Editing a nanobody against a Bacteroidales phage protein

The target is a phage protein from Bacteroidales: MSTIIRKQVNAFNWIEVNDFSKIINRKKYDTATAELLLWEYIDTEKSEIAEWGYHKAVFLFQKKNGEFFSYMVGFDSLHIDNFLLITRHQLTPLSENETKDFVEKYGDGEDYEKIFGEVEE

The starting nanobody, numbered sequentially along its chain, is: QVQLQESGGGLVQAGGSLRLSCAASAAISDIFIVGWYRQAPGKERAAAAAASRSGYSKAADSVKGRFTISRDNAKNTVYLQMNSLKPEDTAVYYCAARLDDDDGTTYWGQGTQVTVSS

Backbone model:
């Protein structure tokens, strides 16, 4: 089982997120063969904690054919061997506009321009 | 608030199996995380296995492949199936629960003793 990330996220806690693949509308989405463009570890908004847990790792991938998808993984504060328990995951194919929205939400201007090119001031 | 009560502990020979039960006062379908911790003599309490409401589970490396956590929503009970038991598994085992509306509050049972003889 190959791994997207295995990383200490604060003084006491680690996360480990393994590669994942899914077939959606007869197309394969595979984190192991796609390019990781952006990821963040964030606190979950209070309204989403029941579904996702207290923290999320969000990942943006691009397939070799140029299509984008996100992979999101939720975590609780409970840990085993210092690794946070995964509570849920979701892989979602993204349109170009949804990808721009993702990068605006989770990245910065440098991330955006790296992926989509310079934008006017 | 949730009340938890463990049962099913006891004495078992090495290589044997045991199933622990944890009865919960709240519907386990409403409990975000359920888990089993253990504390061996002279050691700190450590997580052995835990499962999320959505079905993800993890076991500590020391028990991986031997211990399995499960739920029975109809009986409002969480289980720990322990196979291929070793003397090093000797400990008091505690059921734990976490609710999705608290910042890290863990509710604990009173514990049940498991003793594995060689």
């Amino acid at each position: 089982m190959s791994t997207i990330i295995r990383k200490q996220v604060n003084a006491f806690n680690w996360i480990e997120v393994n590669d994942f693949s899914k077939i959606i509308n007869r197309k394969k989405y595979d984190t192991a063969t796609a390019e990781l463009l952006l990821w963040e570890y964030i606190d979950t908004e209070k309204s989403e904690i029941a579904e996702w847990g207290y923290h999320k790792a969000v990942f943006l991938f691009q397939k070799k054919n140029g299509e984008f998808f996100s992979y999101m993984v939720g975590f609780d504060s409970l840990h085993i061997d210092n690794f946070l328990l995964i509570t849920r995951h979701q892989l979602t194919p993204l349109s170009e506009n949804e990808t721009k929205d993702f990068v605006e939400k989770y990245g910065d201007g440098e991330d955006y321009e790296k992926i989509f090119g310079e934008v006017e001031e | 608030q949730v009340q938890l009560q463990e049962s099913g502990g006891g004495l078992v020979q090495a290589g044997g199996s045991l199933r622990l039960s944890c009865a919960a006062s709240a519907a386990i379908s409403d409990i975000f995380i359920v888990g089993w911790y253990r504390q061996a003599p002279g050691k700190e309490r450590a997580a052995a296995a835990a499962a999320s409401r959505s079905g993800y589970s993890k076991a500590a490396d020391s028990v991986k492949g031997r211990f399995t956590i499960s739920r029975d929503n109809a009986k409002n009970t969480v289980y720990l199936q322990m196979n291929s038991l070793k003397p090093e598994d000797t400990a008091v085992y505690y059921c734990a629960a976490r609710l999705d509306d608290d910042d890290g509050t863990t509710y604990w049972g009173q514990g049940t003793q498991v003793t594995v003889s060689s």

All structures and binding outcomes here come from computed models of the complex, not from measurements.

The first step changes the binder's isoleucine 33 to alanine in CDR1 and serine 54 to valine in CDR2, and predicted affinity is about the same. Ala33 gives up packing against target Asp76 and Leu85, while Val54 trades a hydrogen bond to the target's Thr87 backbone for packing on Thr87, Arg88 and His89. Losses and gains may cancel. The starting design remains the running best.

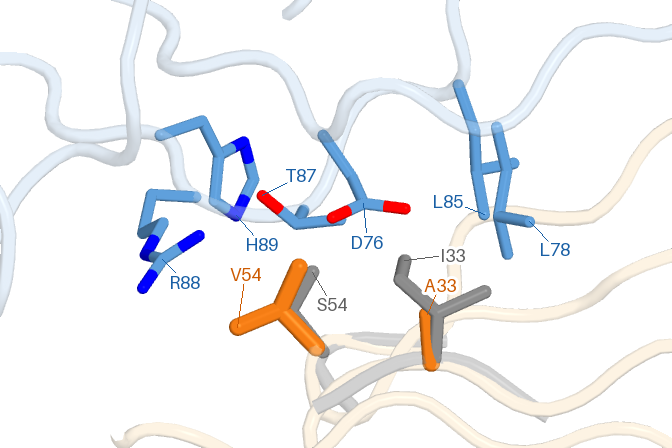
Isoleucine 33 to alanine and serine 54 to valine near target Leu85 and Thr87, overlaid on the new pose, with old side chains gray, new ones orange and target residues blue. Only one of the repeated predictions is pictured each time, with dashes for its possible hydrogen bonds; the text counts only contacts that most of the models share.

Changing arginine 98 to tyrosine and aspartate 100 to valine, both in CDR3, scores below the running best. Arg98 had formed a salt bridge with target Asp76, and Asp100 had rested against target Ala50. The variant cannot be placed reliably, so its contacts are unknown.

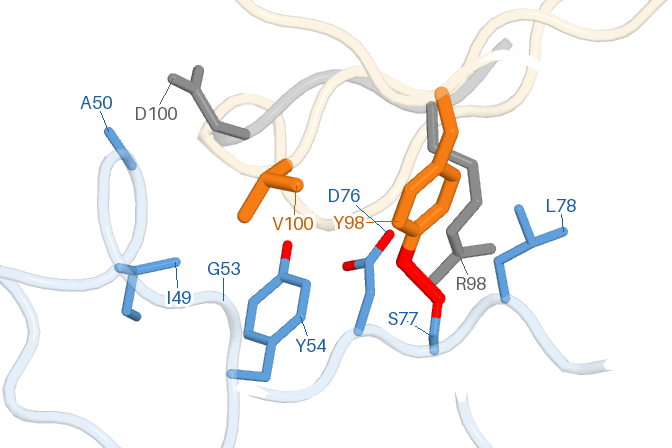
Arginine 98 to tyrosine and aspartate 100 to valine near target Ala50 and Asp76.

With lysine 58 to leucine in CDR2 and glycine 104 to aspartate in CDR3, predicted affinity is higher. Lys58 had packed only against target Ile80; in a shifted pose, Leu58 also reaches Phe83, Leu84 and Leu85. This hydrophobic loop plausibly prefers an uncharged partner. Asp104 makes no stable contact, although its contribution is not isolated. Both edits are carried forward.

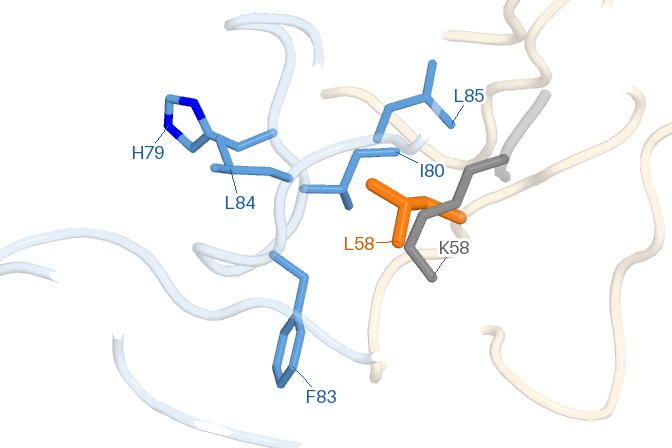
Lysine 58 to leucine beside target Ile80, Phe83, Leu84 and Leu85.

The next step, tyrosine 56 to alanine in CDR2 with arginine 98 to glycine, scores far below the running best. It removes a ring that packed against target Ile86 and His89, a hydroxyl bonded to target Tyr71, and the salt bridge to target Asp76. No dependable pose emerges.

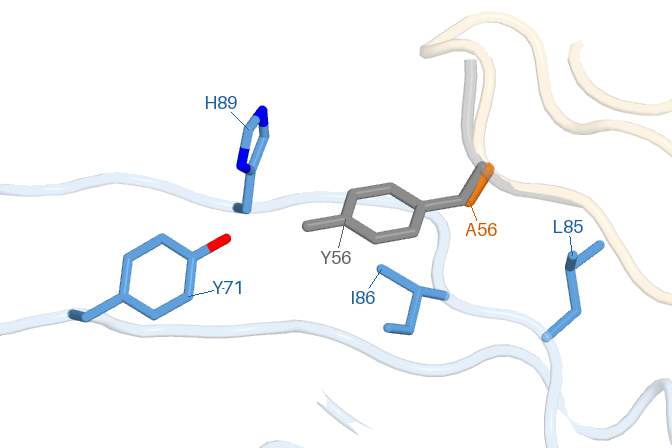
Tyrosine 56 to alanine, overlaid on the earlier pose, near target Tyr71 and Ile86.

A variant with serine 52 to lysine in CDR2 and arginine 98 to lysine is expected to be a much weaker binder. Ser52 had fitted against target Leu85 and Thr87 while hydrogen bonding to the Ile86 backbone. Lysine may be too long for that space, but the new pose is too uncertain to tell.

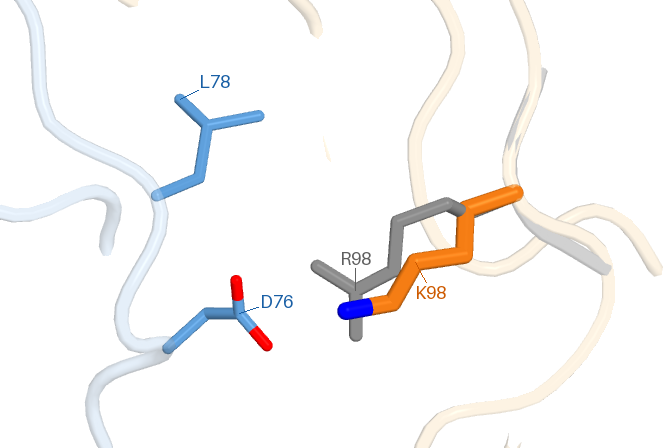
Arginine 98 to lysine, overlaid on the earlier pose, near target Asp76 and Leu78.

Changing alanine 50 to methionine and serine 54 to histidine, both in CDR2, gives far lower predicted affinity. Met50 keeps target Leu78 and adds Ile80, but His54 loses the hydrogen bond to target Thr87, and binder Ser52 comes off target Leu85. The added bulk may disturb the seating of CDR2.

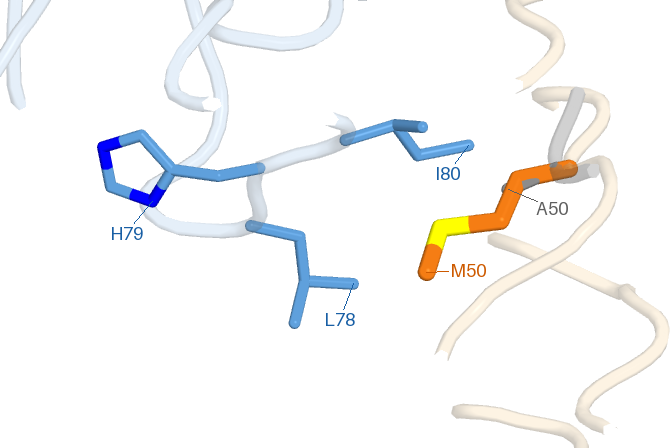
Alanine 50 to methionine beside target Leu78, His79 and Ile80.

Isoleucine 33 to glutamine, alanine 50 to glycine and leucine 58 to proline together score far below the running best. All three original residues lay against the target's hydrophobic loop, between Leu78 and Leu85. The variant has no trustworthy placement; reduced nonpolar packing or an altered CDR2 backbone could be responsible.

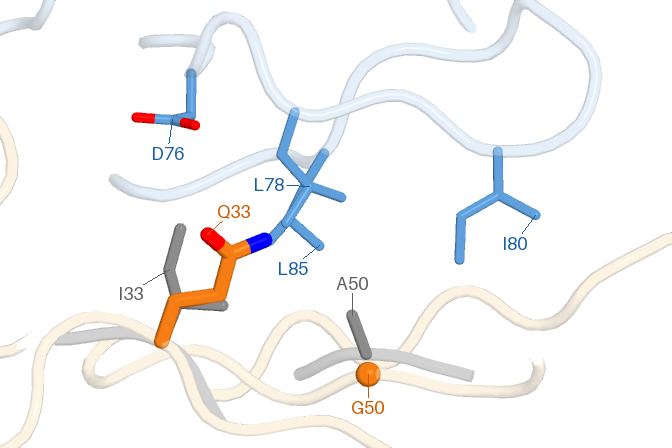
Isoleucine 33 to glutamine and alanine 50 to glycine, overlaid on the earlier pose, near target Leu78 and Leu85.

After isoleucine 33 to asparagine, tyrosine 56 to isoleucine and leucine 58 to isoleucine, predicted affinity is much lower. The edits remove the hydroxyl that bonded to target Tyr71 and alter two side chains that met target Leu85. With the pose unresolved, their effects cannot be separated.

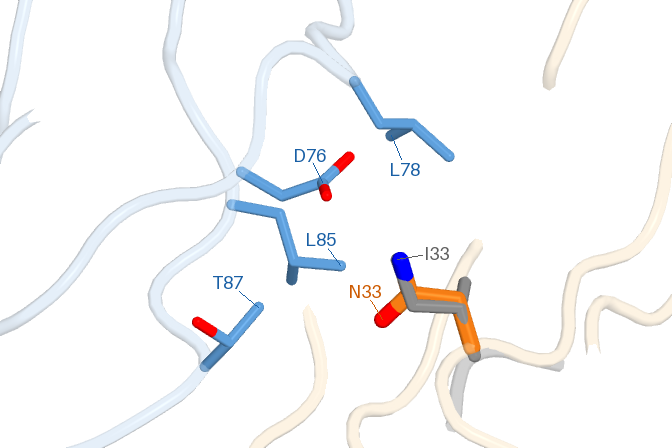
Isoleucine 33 to asparagine, overlaid on the earlier pose, near target Asp76, Leu78 and Leu85.

The design with serine 54 to leucine and leucine 58 to valine is expected to be a weaker binder. Leu54 exchanges a hydrogen bond for packing against target Thr87 and Arg88. Val58 retains target Phe83 and Leu85 but loses Ile80 and Leu84, which suggests that it is too short to span the loop.

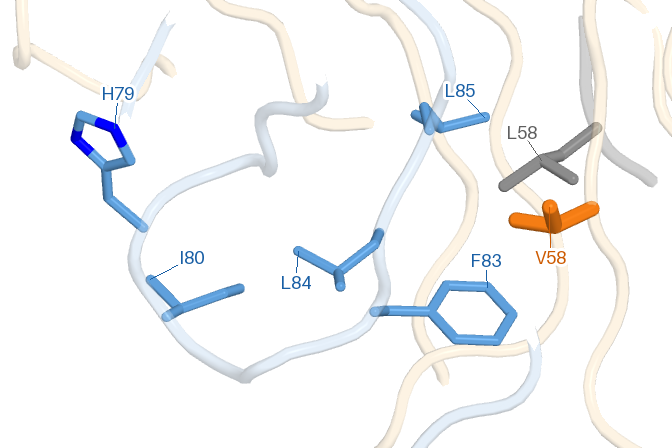
Leucine 58 to valine beside target Ile80, Phe83, Leu84 and Leu85.

Pairing tyrosine 56 to asparagine with arginine 98 to glycine scores far below the running best. Asn56 still meets target Ile86 but no longer Tyr71 or His89, and Gly98 offers nothing in place of the salt bridge. Shortening both side chains probably strips away too much of the interface.

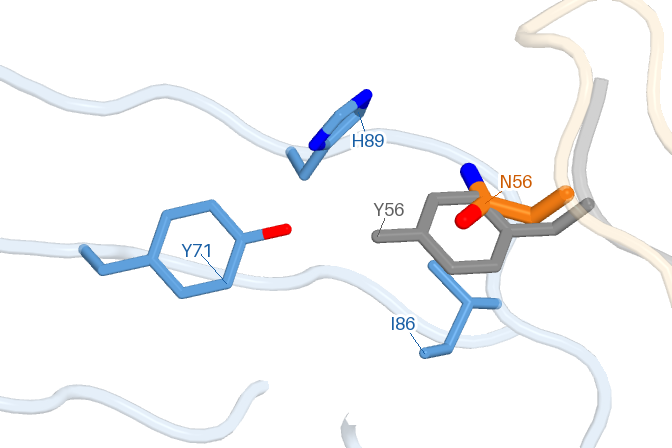
Tyrosine 56 to asparagine near target Tyr71, Ile86 and His89.

With serine 52 to glutamate and serine 57 to leucine in CDR2, predicted affinity is far lower. Ser57 had only grazed target Leu85, whereas Ser52 bonded to the target backbone. A larger, charged residue may fit poorly there, though no reliable pose confirms it.

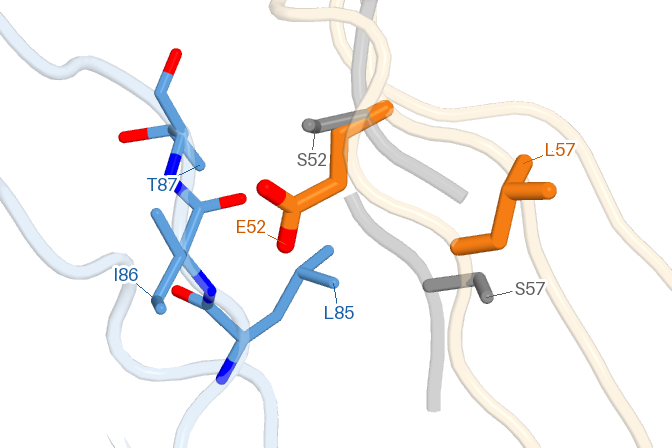
Serine 52 to glutamate and serine 57 to leucine, overlaid on the earlier pose, near target Leu85, Ile86 and Thr87.

A variant combining phenylalanine 32 to leucine and isoleucine 33 to alanine in CDR1 with threonine 105 to valine in CDR3 is expected to be a much stronger binder. Leu32 keeps the packing against target Thr87 and Arg88, Ala33 only brushes the target, and Val105 has no lasting contact. Elsewhere, binder Ser54 gains target Arg88 and His89, binder Tyr56 gains target Val17, and the Arg98 salt bridge disappears. Smaller CDR1 side chains may let CDR2 settle closer, but no single edit can take the credit. All three enter the running best.

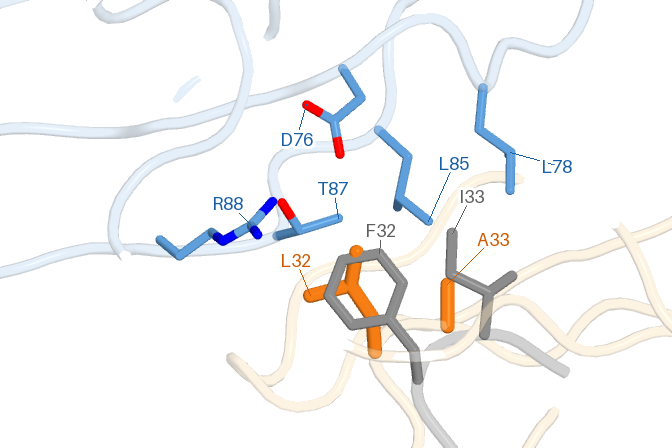
Phenylalanine 32 to leucine and isoleucine 33 to alanine near target Leu85, Thr87 and Arg88.

Changing leucine 32 to glutamine and tyrosine 56 to leucine scores far below this new running best. Gln32 loses target Arg88, and Leu56 cannot make the tyrosine's hydrogen bonds to target Tyr71 and the Asn18 backbone. The salt bridge to target Asp76 returns but evidently does not compensate.

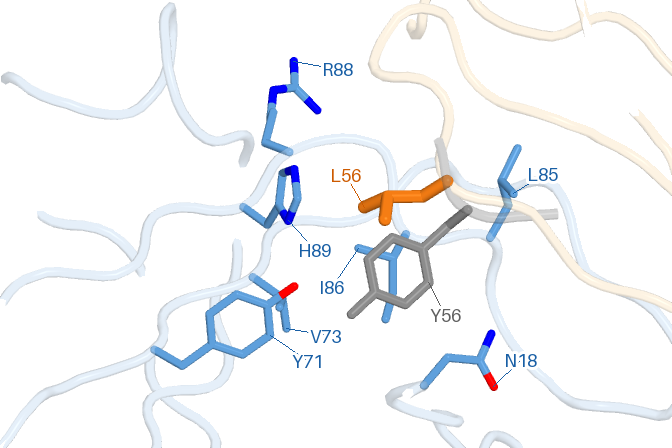
Tyrosine 56 to leucine near target Asn18, Tyr71 and Ile86.

For serine 54 to alanine with leucine 58 to phenylalanine, predicted affinity is much lower. Ala54 loses a hydrogen bond to target Ile86 but bonds to His89 through its backbone, and Phe58 still covers the hydrophobic loop. Binder Tyr56 loses its bond to target Asn18. These modest changes do not fully explain so large a drop.

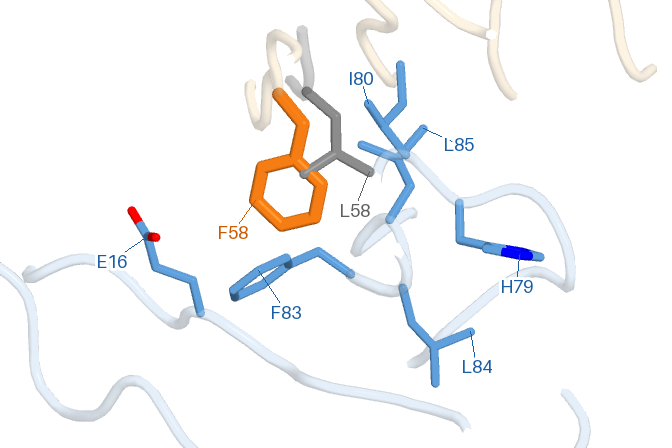
Leucine 58 to phenylalanine beside target Ile80, Phe83 and Leu85.

Serine 52 to aspartate, together with aspartate 102 to methionine in CDR3, scores far below the running best. Binder Asp102 had no stable contact, so suspicion falls on position 52, where a charge may be unwelcome against the target's Ile86 backbone. The variant's placement is uncertain.

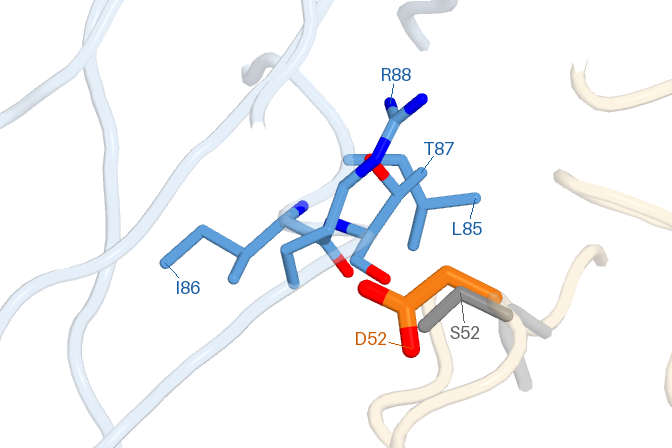
Serine 52 to aspartate, overlaid on the earlier pose, near target Leu85, Ile86 and Thr87.

With serine 54 to valine and arginine 98 to leucine, predicted affinity is higher. Val54 gives up a hydrogen bond but packs along the target from Ile86 to His89. Leu98 lies against target Asp76, where arginine had met Leu78, and binder Asp103 gains contacts with target Tyr54 and Ser77. Val54 brought no net gain in the first step, so the benefit may come from Leu98 or from the changed surroundings. Both edits are kept.

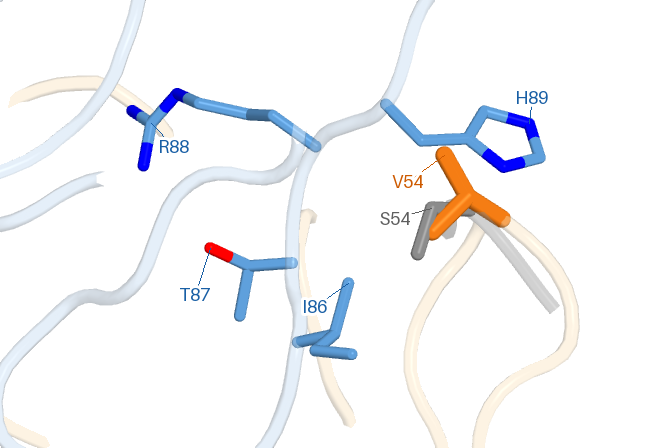
Serine 54 to valine beside target Ile86, Thr87, Arg88 and His89.

The variant with tyrosine 56 to threonine and alanine 59 to valine in CDR2 is expected to be a weaker binder. Thr56 bonds to the target's Ile86 backbone but appears too short to reach Asn18 and Tyr71. Val59, like the alanine, only skims target Ile80.

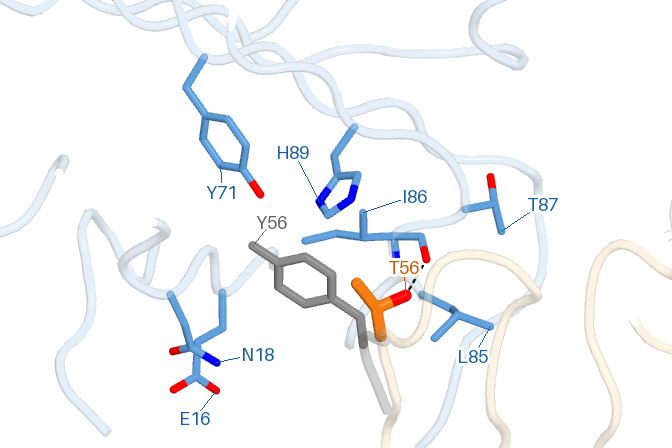
Tyrosine 56 to threonine near target Asn18, Tyr71 and Ile86.

Changing leucine 32 to glycine and alanine 33 to valine scores below the running best. Gly32 has no side chain to lay against target Thr87 and Arg88, and the packing that Val33 gains on target Leu85 apparently does not repay that loss.

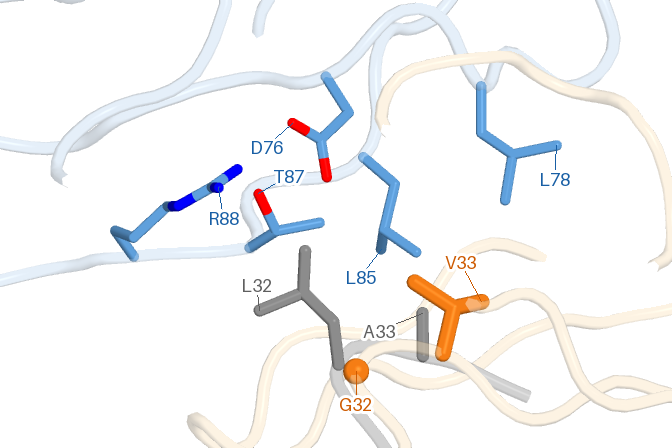
Leucine 32 to glycine and alanine 33 to valine near target Leu85, Thr87 and Arg88.

After tyrosine 56 to glutamine and, in CDR3, aspartate 103 to serine, predicted affinity is lower. Gln56 bonds to the target backbone at Glu16 and Ile86 in place of the links to Asn18 and Tyr71, while Ser103 loses target Tyr54 and Ser77. Either change could account for the decline.

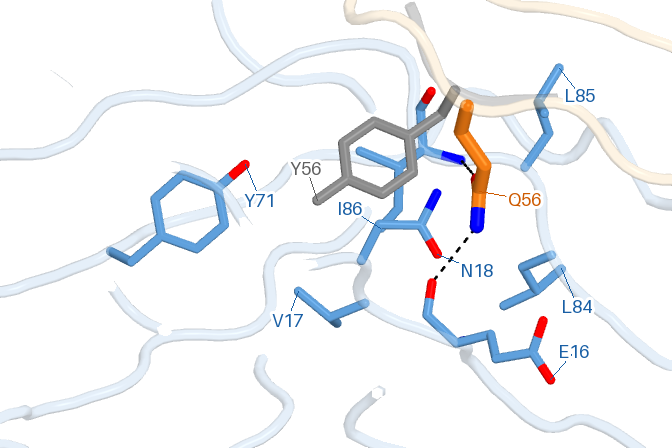
Tyrosine 56 to glutamine near target Glu16, Asn18, Tyr71 and Ile86.

The overall best design comes from the sixteenth step and carries Leu32, Ala33, Val54, Leu58, Leu98, Asp104 and Val105. Its interface is confidently modelled, and it is expected to be a much stronger binder than the starting nanobody. Its sequence is: QVQLQESGGGLVQAGGSLRLSCAASAAISDILAVGWYRQAPGKERAAAAAASRVGYSLAADSVKGRFTISRDNAKNTVYLQMNSLKPEDTAVYYCAALLDDDDDVTYWGQGTQVTVSS

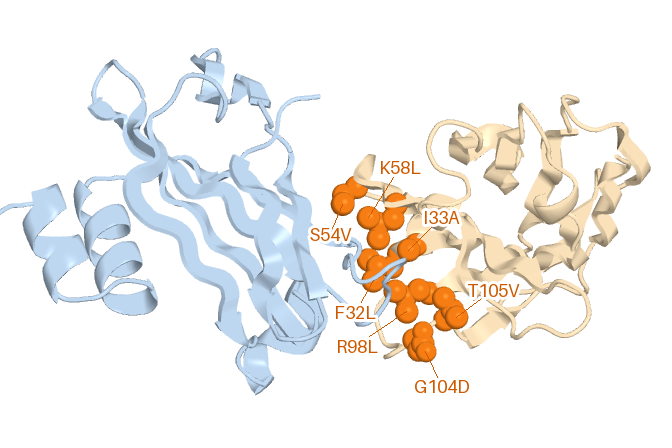
The final complex, with the target pale blue, the binder pale orange and side chains that differ from the start as orange spheres.

Against this target, the predictions favor an interface carried by CDR2. Binder position 58 suits leucine, which spans the target's hydrophobic loop around Ile80, Phe83 and Leu85. Position 56 suits tyrosine, which packs against target Ile86 and is long enough to hydrogen bond to Asn18 and Tyr71. Position 52 suits a small serine bonded to the target backbone, and position 54 a compact valine or serine beside target Thr87 to His89.

Around this core, the favored binder has leucine at 32 against target Thr87 and Arg88, a small residue at 33, and aspartate at 103 against target Tyr54 and Ser77. Leucine serves at 98, so a salt bridge to target Asp76 appears dispensable. Because every step combines edits, these preferences are inferences. Within that limit, the predictions favor avoiding charge at 52, any tested replacement of Tyr56, glycine or glutamine at 32, and proline, beta-branched or aromatic residues at 58.